Nanobody edits against a DUF4926 domain-containing protein

A tryptophan set in a loop is the most distinctive residue at this site on a DUF4926 domain-containing protein from Planctomycetia. Its side chain offers a broad ring for packing and an NH for hydrogen bonding. All structures and binding effects described here are computed, and none has been measured.

Target sequence: MPAYDLQKAEDLKRTWTDRLVMAKADKPELKRFEGKVGRVVTVNWSGKALVDFSDGAWYDIPASEEYLTPLAPDDPNRAKYDPKANSAQAHPERKS

Starting nanobody: QVQLVESGGGLVQAGGSLRLSCAASGLTGGINMMGWFRQAPGKEREFVAAIERNGLTDYADSVKGRFTISRDNSKNTQYLQMNSLKPEDTAVYYCAALVRIDLPDDVYKTYWGQGTQVTVSS

Structure prediction before any mutation:
Amino acid sequence: MPAYDLQKAEDLKRTWTDRLVMAKADKPELKRFEGKVGRVVTVNWSGKALVDFSDGAWYDIPASEEYLTPLAPDDPNRAKYDPKANSAQAHPERKS
Amino acid sequence: QVQLVESGGGLVQAGGSLRLSCAASGLTGGINMMGWFRQAPGKEREFVAAIERNGLTDYADSVKGRFTISRDNSKNTQYLQMNSLKPEDTAVYYCAALVRIDLPDDVYKTYWGQGTQVTVSS
């Protein structure tokens, strides 16, 4: 079954949570995140990572290497993530 | 404290309809996702339907075309319209929500309702 197996959703959460990532900007819907580093806050039941790019919102992006590139521990891009933007106050969630 | 309260369950004849409601209260942060799961006797809990904060919906294959999830953001309430009910839809239906908890850790947590019984007689 696809991503709504609760055990599989928990496995994705364990794999991706707290990792620093960059979005695959060759996908048109992710071009806006080109060059940005985000942190995966959690993974929801549909298998989407909630990614914080330090702009005040969290974005729902499929938790897979087709969409997100996890940064290795020695990747110099890790320095581009700004945790101060995430720790000041609760982020307002994007809503229509 | 975050609470989810289901209503609308009951007994219905096959082919009939029911509308389940789930109201969320005690929220300190936003809701990323709301949905419904169900559990029949002797079976594991299974996914039924979900609605994401961006309005995107998804359904289990067994209910597509028959069930519709929606929400009313002004009331923090979601609904499951269940049409063309079959005896195999008989189960306890649980509301669930993935909610941001700002204090102390600023994390997301899943909350569950108490469940509401749906029984479809043939």

Residues are numbered sequentially along each chain, not by an antibody scheme. Each round edits the working design, the best so far, and is compared with it. The starting nanobody cannot be placed reliably on the target.

Round 1 changes the binder's Arg100 to Gly in CDR3, where the arginine has no assignable partners. The edit is expected to hurt and is dropped. The complex remains undefined, so contacts offer no explanation.

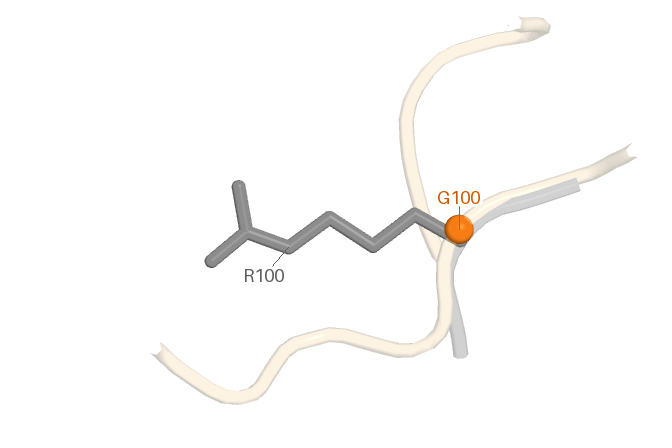
Arg100 to Gly, with the old binder laid onto the new pose, the old side chain gray and the new residue orange; target residues, blue in these close-ups, are too distant to be drawn. These views use one predicted model apiece and draw its polar contacts as dashes; the description keeps to bonds found in a majority of the models.

Round 2 combines Asp105 to Arg and Tyr108 to Phe, at CDR3 positions that also lack defined contacts. The pair is expected to help and enters the working design. A credible pose emerges, with Phe108 against the target's Val41, Thr42 and Trp58 and its backbone hydrogen-bonded to Lys13. Arg105 only grazes target Arg39. A ring without a hydroxyl may suit this largely nonpolar patch, but neither edit can be credited alone.

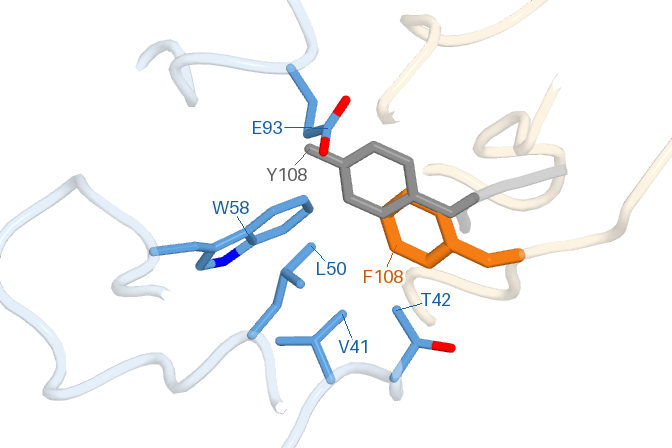
Tyr108 to Phe, with target Val41, Thr42, Leu50, Trp58 and Glu93.

In round 3 the edit is Asp106 to Pro. This CDR3 aspartate forms a salt bridge with target Arg39 and rests against Val41 and Trp58. Despite the lost bridge, proline is expected to help, and it is kept. It sits against target Trp58, Ser87 and Ala88. Elsewhere, the binder's Gly30 backbone gains a hydrogen bond to target Glu93, its Phe47 meets Ala3, and its Arg100 bonds to the backbone of His91. Proline probably stiffens the loop while giving the tryptophan a nonpolar neighbor.

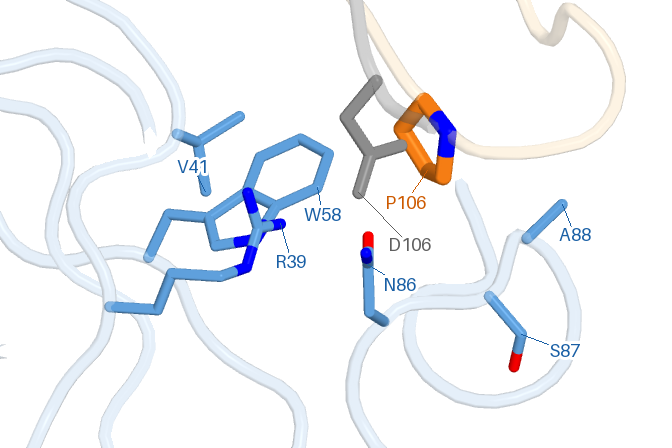
Asp106 to Pro, with target Arg39, Val41, Trp58, Asn86, Ser87 and Ala88.

Round 4 tests Thr110 to Val, at a CDR3 residue that both touches and hydrogen-bonds to target Trp45. This is expected to hurt badly, and threonine stays. The variant has no dependable placement. Valine is nearly the same shape but lacks the hydroxyl, which suggests that the polar bond to Trp45 matters.

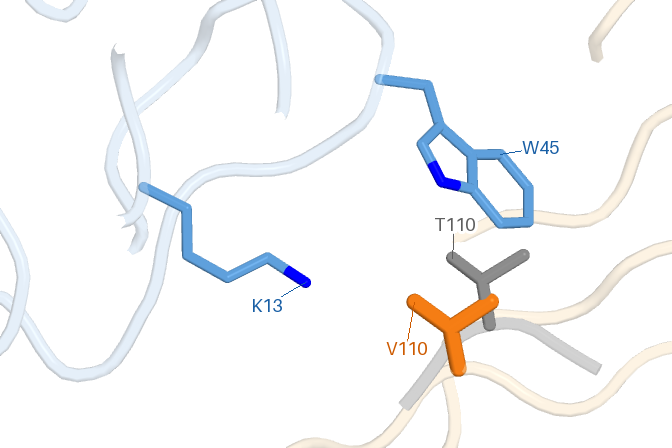
Thr110 to Val, with target Lys13 and Trp45.

Round 5 pairs Asp102 to Leu with Phe108 to Met in CDR3. The aspartate contacts target Ala88, while the phenylalanine lies across Val41, Thr42, Leu50 and Trp58, its backbone bonded to Lys13. Together the edits are expected to hurt substantially, and both are discarded. The binder shifts, leaving Leu102 brushing target Gln89 and Met108 against only Thr42 and Trp58. Contacts with target Tyr4 and Glu93 are lost, as is the bond to His91. This round alone cannot apportion the damage.

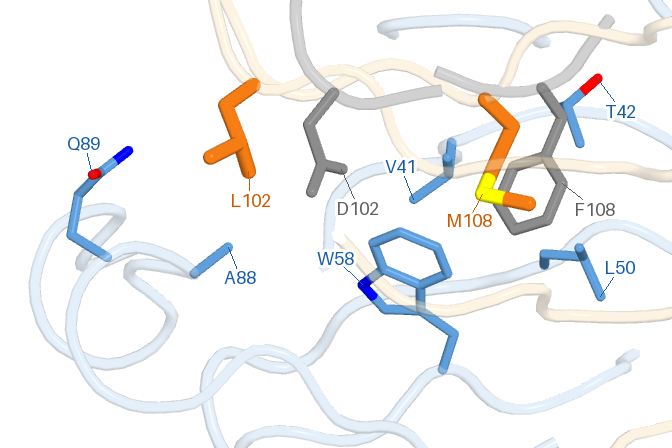
Phe108 to Met and Asp102 to Leu, with target Val41, Thr42, Leu50, Trp58, Ala88 and Gln89.

Round 6 moves to CDR1 with Gly29 to Gln, where the glycine has no lasting contact with the target. The edit is expected to hurt a great deal and is not retained. Glutamine finds no partner either, while the binder loses the Gly30 bond to target Glu93, the Phe47 contact with Ala3 and the Arg100 packing against His91. The loop may need a backbone conformation that glycine adopts more easily.

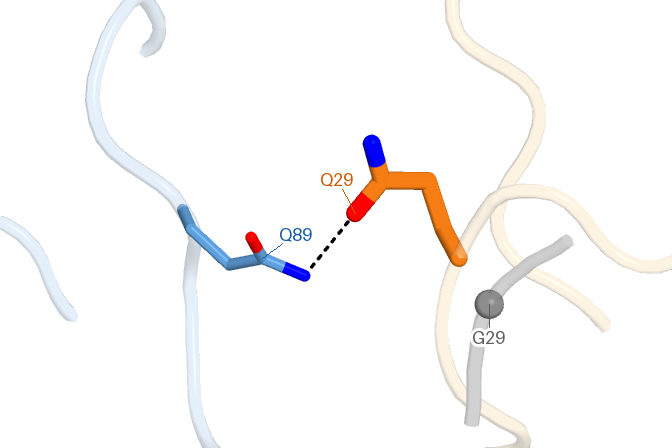
Gly29 to Gln, with target Gln89.

Round 7 makes the edits Gly35 to Pro, at the end of CDR1, and Arg105 to Gly, in CDR3. The glycine lightly touches target Trp45, and the arginine now leans on Asn86. The combination is expected to hurt severely and is set aside. No reliable pose survives. Proline could distort the strand near the target's tryptophan, and glycine could loosen CDR3, but their effects are not separated.

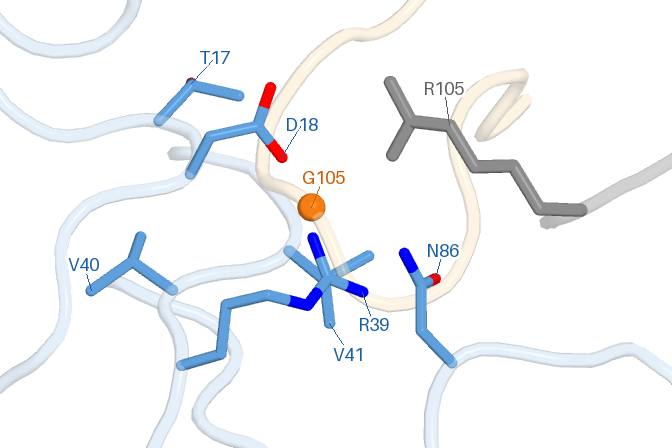
Arg105 to Gly, with the variant laid onto the earlier pose near target Thr17, Asp18, Arg39, Val40, Val41 and Asn86.

Round 8 changes Glu52 to Leu in CDR2, where the glutamate lies near the like charge of target Asp60. Leucine is expected to hurt, so glutamate remains. The new side chain makes only slight contact with target Tyr4. Binder Arg100 gains a bond to the Ala88 backbone, but Phe47 leaves Ala3. One possible reason is that the surroundings, which include target Ser46 and Lys48, suit a polar group despite the repulsion.

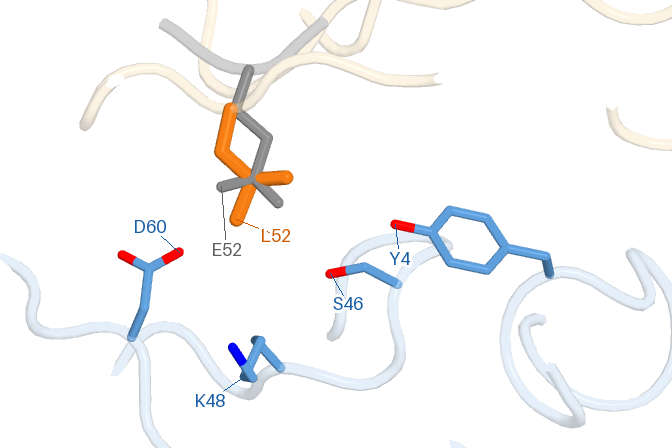
Glu52 to Leu, with target Tyr4, Ser46, Lys48 and Asp60.

Round 9 tries Phe108 to Met alone, replacing the ring that covers target Val41, Thr42, Leu50 and Trp58. The edit is expected to make little difference, and the working design keeps phenylalanine. Methionine holds Thr42, Leu50 and Trp58 but gives up Val41 and the backbone bond to Lys13. Binder Asn32 gains contacts with target Leu50 and Asp60, and Met33 with Ser46, perhaps offsetting losses at Ala3, His91 and Glu93. A flexible hydrophobic chain thus seems adequate here, and the penalty in round 5 probably arises from Asp102 to Leu or from the combination.

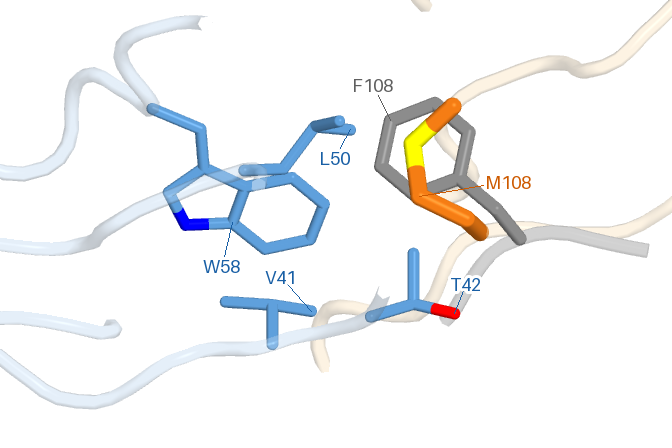
Phe108 to Met, with target Val41, Thr42, Leu50 and Trp58.

Round 10 joins Gly30 to Tyr in CDR1 with Arg53 to Gln in CDR2. The glycine backbone bonds to target Glu93, and the arginine forms a salt bridge with Asp60. These edits are expected to hurt and are not carried forward. In a shifted pose, Tyr30 lies against Glu93 without the bond, and Gln53 just reaches target Arg94. Binder Phe47 and Arg100 also lose packing. The missing salt bridge and the added bulk are both plausible causes.

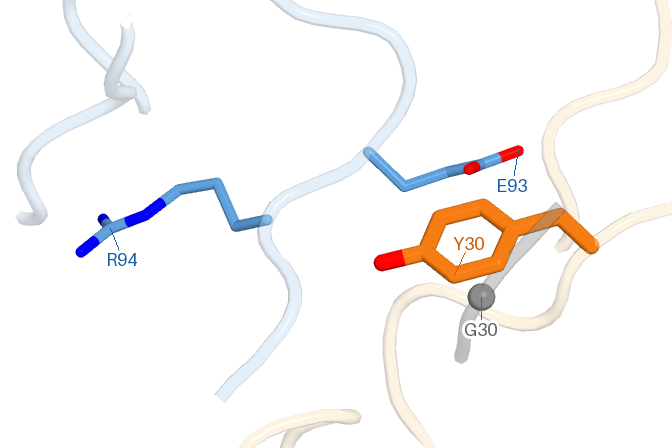
Gly30 to Tyr, with target Glu93 and Arg94.

The edit in round 11 is Leu98 to Lys, at a CDR3 residue nestled against target Asn44 and Trp45. It is expected to hurt heavily, and leucine is retained. The model can no longer settle on a pose, probably because a charge is costly to bury in this close-packed spot.

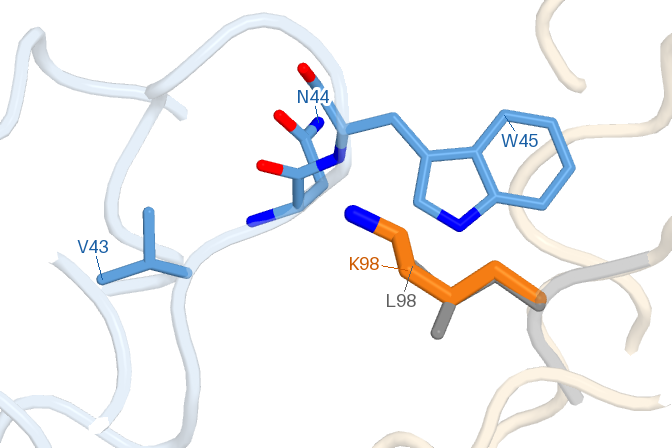
Leu98 to Lys, with the variant laid onto the earlier pose near target Val43, Asn44 and Trp45.

Round 12 changes Phe108 to His, again replacing the ring over target Val41, Thr42, Leu50 and Trp58. Histidine is expected to hurt greatly and is rejected. The binder's placement becomes uncertain. Since methionine is tolerated and this smaller, polar ring is not, hydrophobic character appears to matter more than aromaticity.

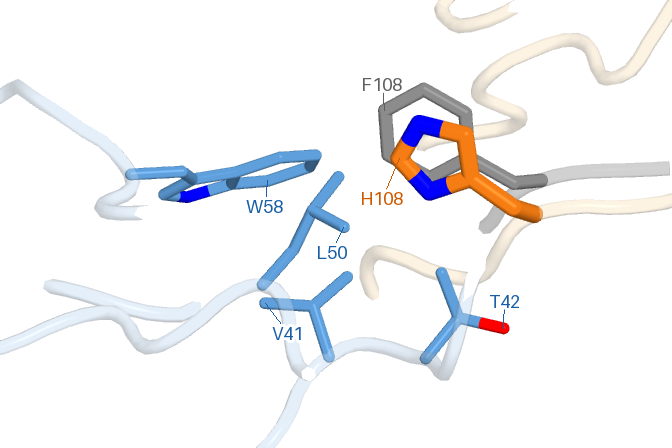
Phe108 to His, with target Val41, Thr42, Leu50 and Trp58.

Round 13 tests Thr110 to Asp, at the residue that touches and hydrogen-bonds to target Trp45. Aspartate is expected to help and joins the working design. It preserves both interactions and adds a salt bridge with target Lys13. Binder Asn32 gains contact with Leu50, although Leu98 loses Trp45 and Arg100 loses Glu93. Taken with the valine result, this suggests that the position needs an oxygen for hydrogen bonding and benefits from a negative charge beside the lysine.

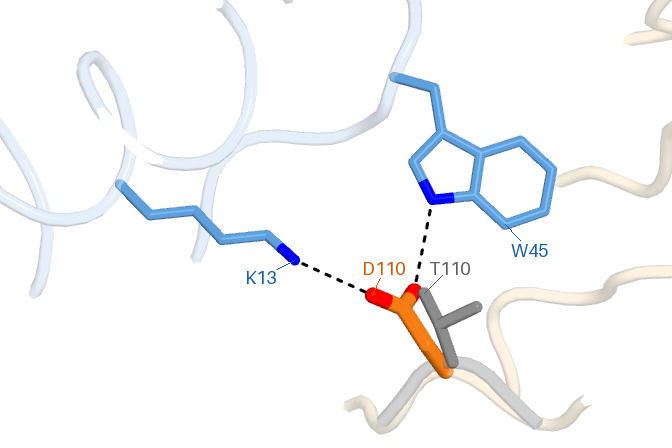
Thr110 to Asp, with target Lys13 and Trp45.

Round 14 changes Ile31 to Gln in CDR1, where isoleucine makes no persistent contact with the target. The edit is expected to hurt, and isoleucine stays. Glutamine makes no such contact either, so the interface does not explain the result. Isoleucine may support the loop's own shape.

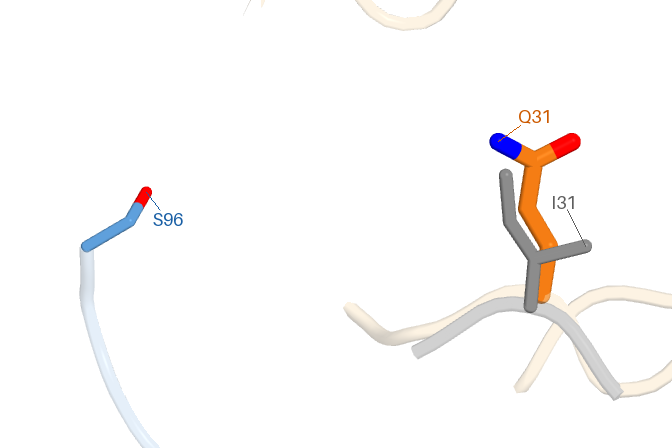
Ile31 to Gln, with target Ser96.

Round 15 edits its neighbor, Asn32 to Ser. The asparagine hydrogen-bonds to target Asn44 and Asp60 and sits against Leu50. Shortening it is expected to hurt, so the edit is dropped. Serine keeps only a faint contact with Leu50, and binder Glu52 loses a hydrogen bond to target Ser46. Serine is probably too short to span the partners that the amide reaches.

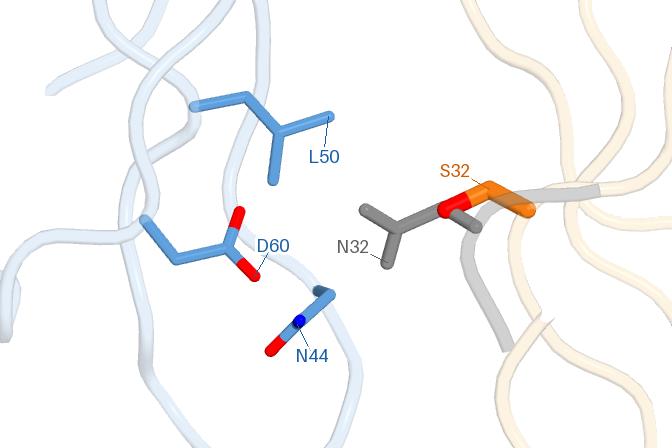
Asn32 to Ser, with target Asn44, Leu50 and Asp60.

Round 16 combines Gly30 to Ser in CDR1 with Asp102 to Arg in CDR3. In the current working design the glycine has no stable partner, and the aspartate touches target Ala88. The pair is expected to hurt considerably and is discarded. Ser30 contacts and hydrogen-bonds to target Glu93, but Arg102 finds no steady hold, and binder Pro106 loses Ser87 and Ala88. The charge reversal may unsettle CDR3, which would fit round 5, although position 102 is never edited alone.

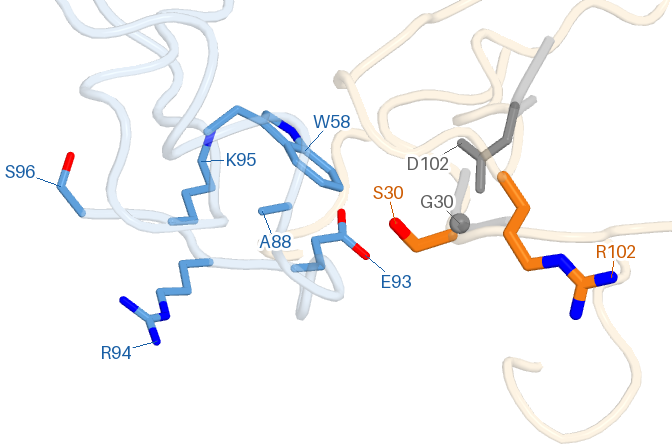
Gly30 to Ser and Asp102 to Arg, with target Trp58, Ala88, Glu93, Arg94, Lys95 and Ser96.

The best design overall is that of round 13, carrying Asp105 to Arg, Asp106 to Pro, Tyr108 to Phe and Thr110 to Asp. It is predicted to bind far better than the start, with moderate confidence in the modelled interface.

Final nanobody: QVQLVESGGGLVQAGGSLRLSCAASGLTGGINMMGWFRQAPGKEREFVAAIERNGLTDYADSVKGRFTISRDNSKNTQYLQMNSLKPEDTAVYYCAALVRIDLPRPVFKDYWGQGTQVTVSS

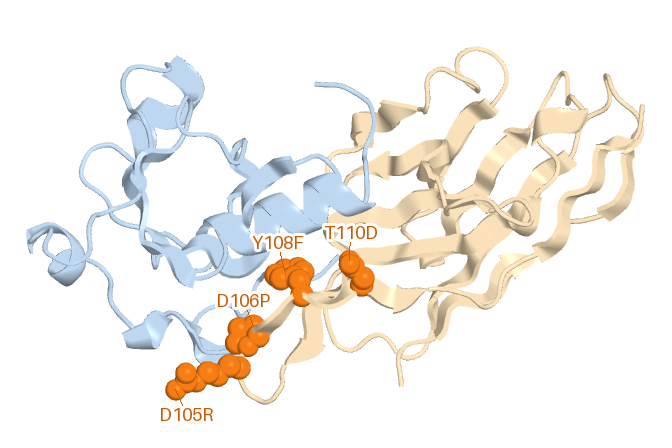
The final complex, with the target pale blue, the binder pale orange and the side chains that differ from the start as orange spheres.

The predictions favor a binder that engages two target tryptophans. Trp45 is surrounded by the binder's Met33, Phe37, Ala96 and Asp110, with aspartate preferred at 110 and also pairing with target Lys13. Leu98 supplies nonpolar packing at the adjacent target Asn44. Around Trp58, the favored residues are proline at binder position 106 and a sizable hydrophobic side chain, phenylalanine or methionine, at 108. Binder Arg100 also lies against Trp58 and bonds to the backbone of target His91.

Polar contacts flank this core. Binder Asn32 links target Asn44 and Asp60, and Glu52 pairs with Ser46 and Lys48. The target's N-terminal Ala3, Tyr4 and Leu6 meet framework and CDR2 residues, including Phe37, Phe47 and Trp112. The predictions argue against valine at binder position 110, lysine at 98, histidine at 108, leucine at 52 and serine at 32. They also favor leaving Gly29 and Ile31 in place, though neither holds the target directly, and more tentatively Asp102.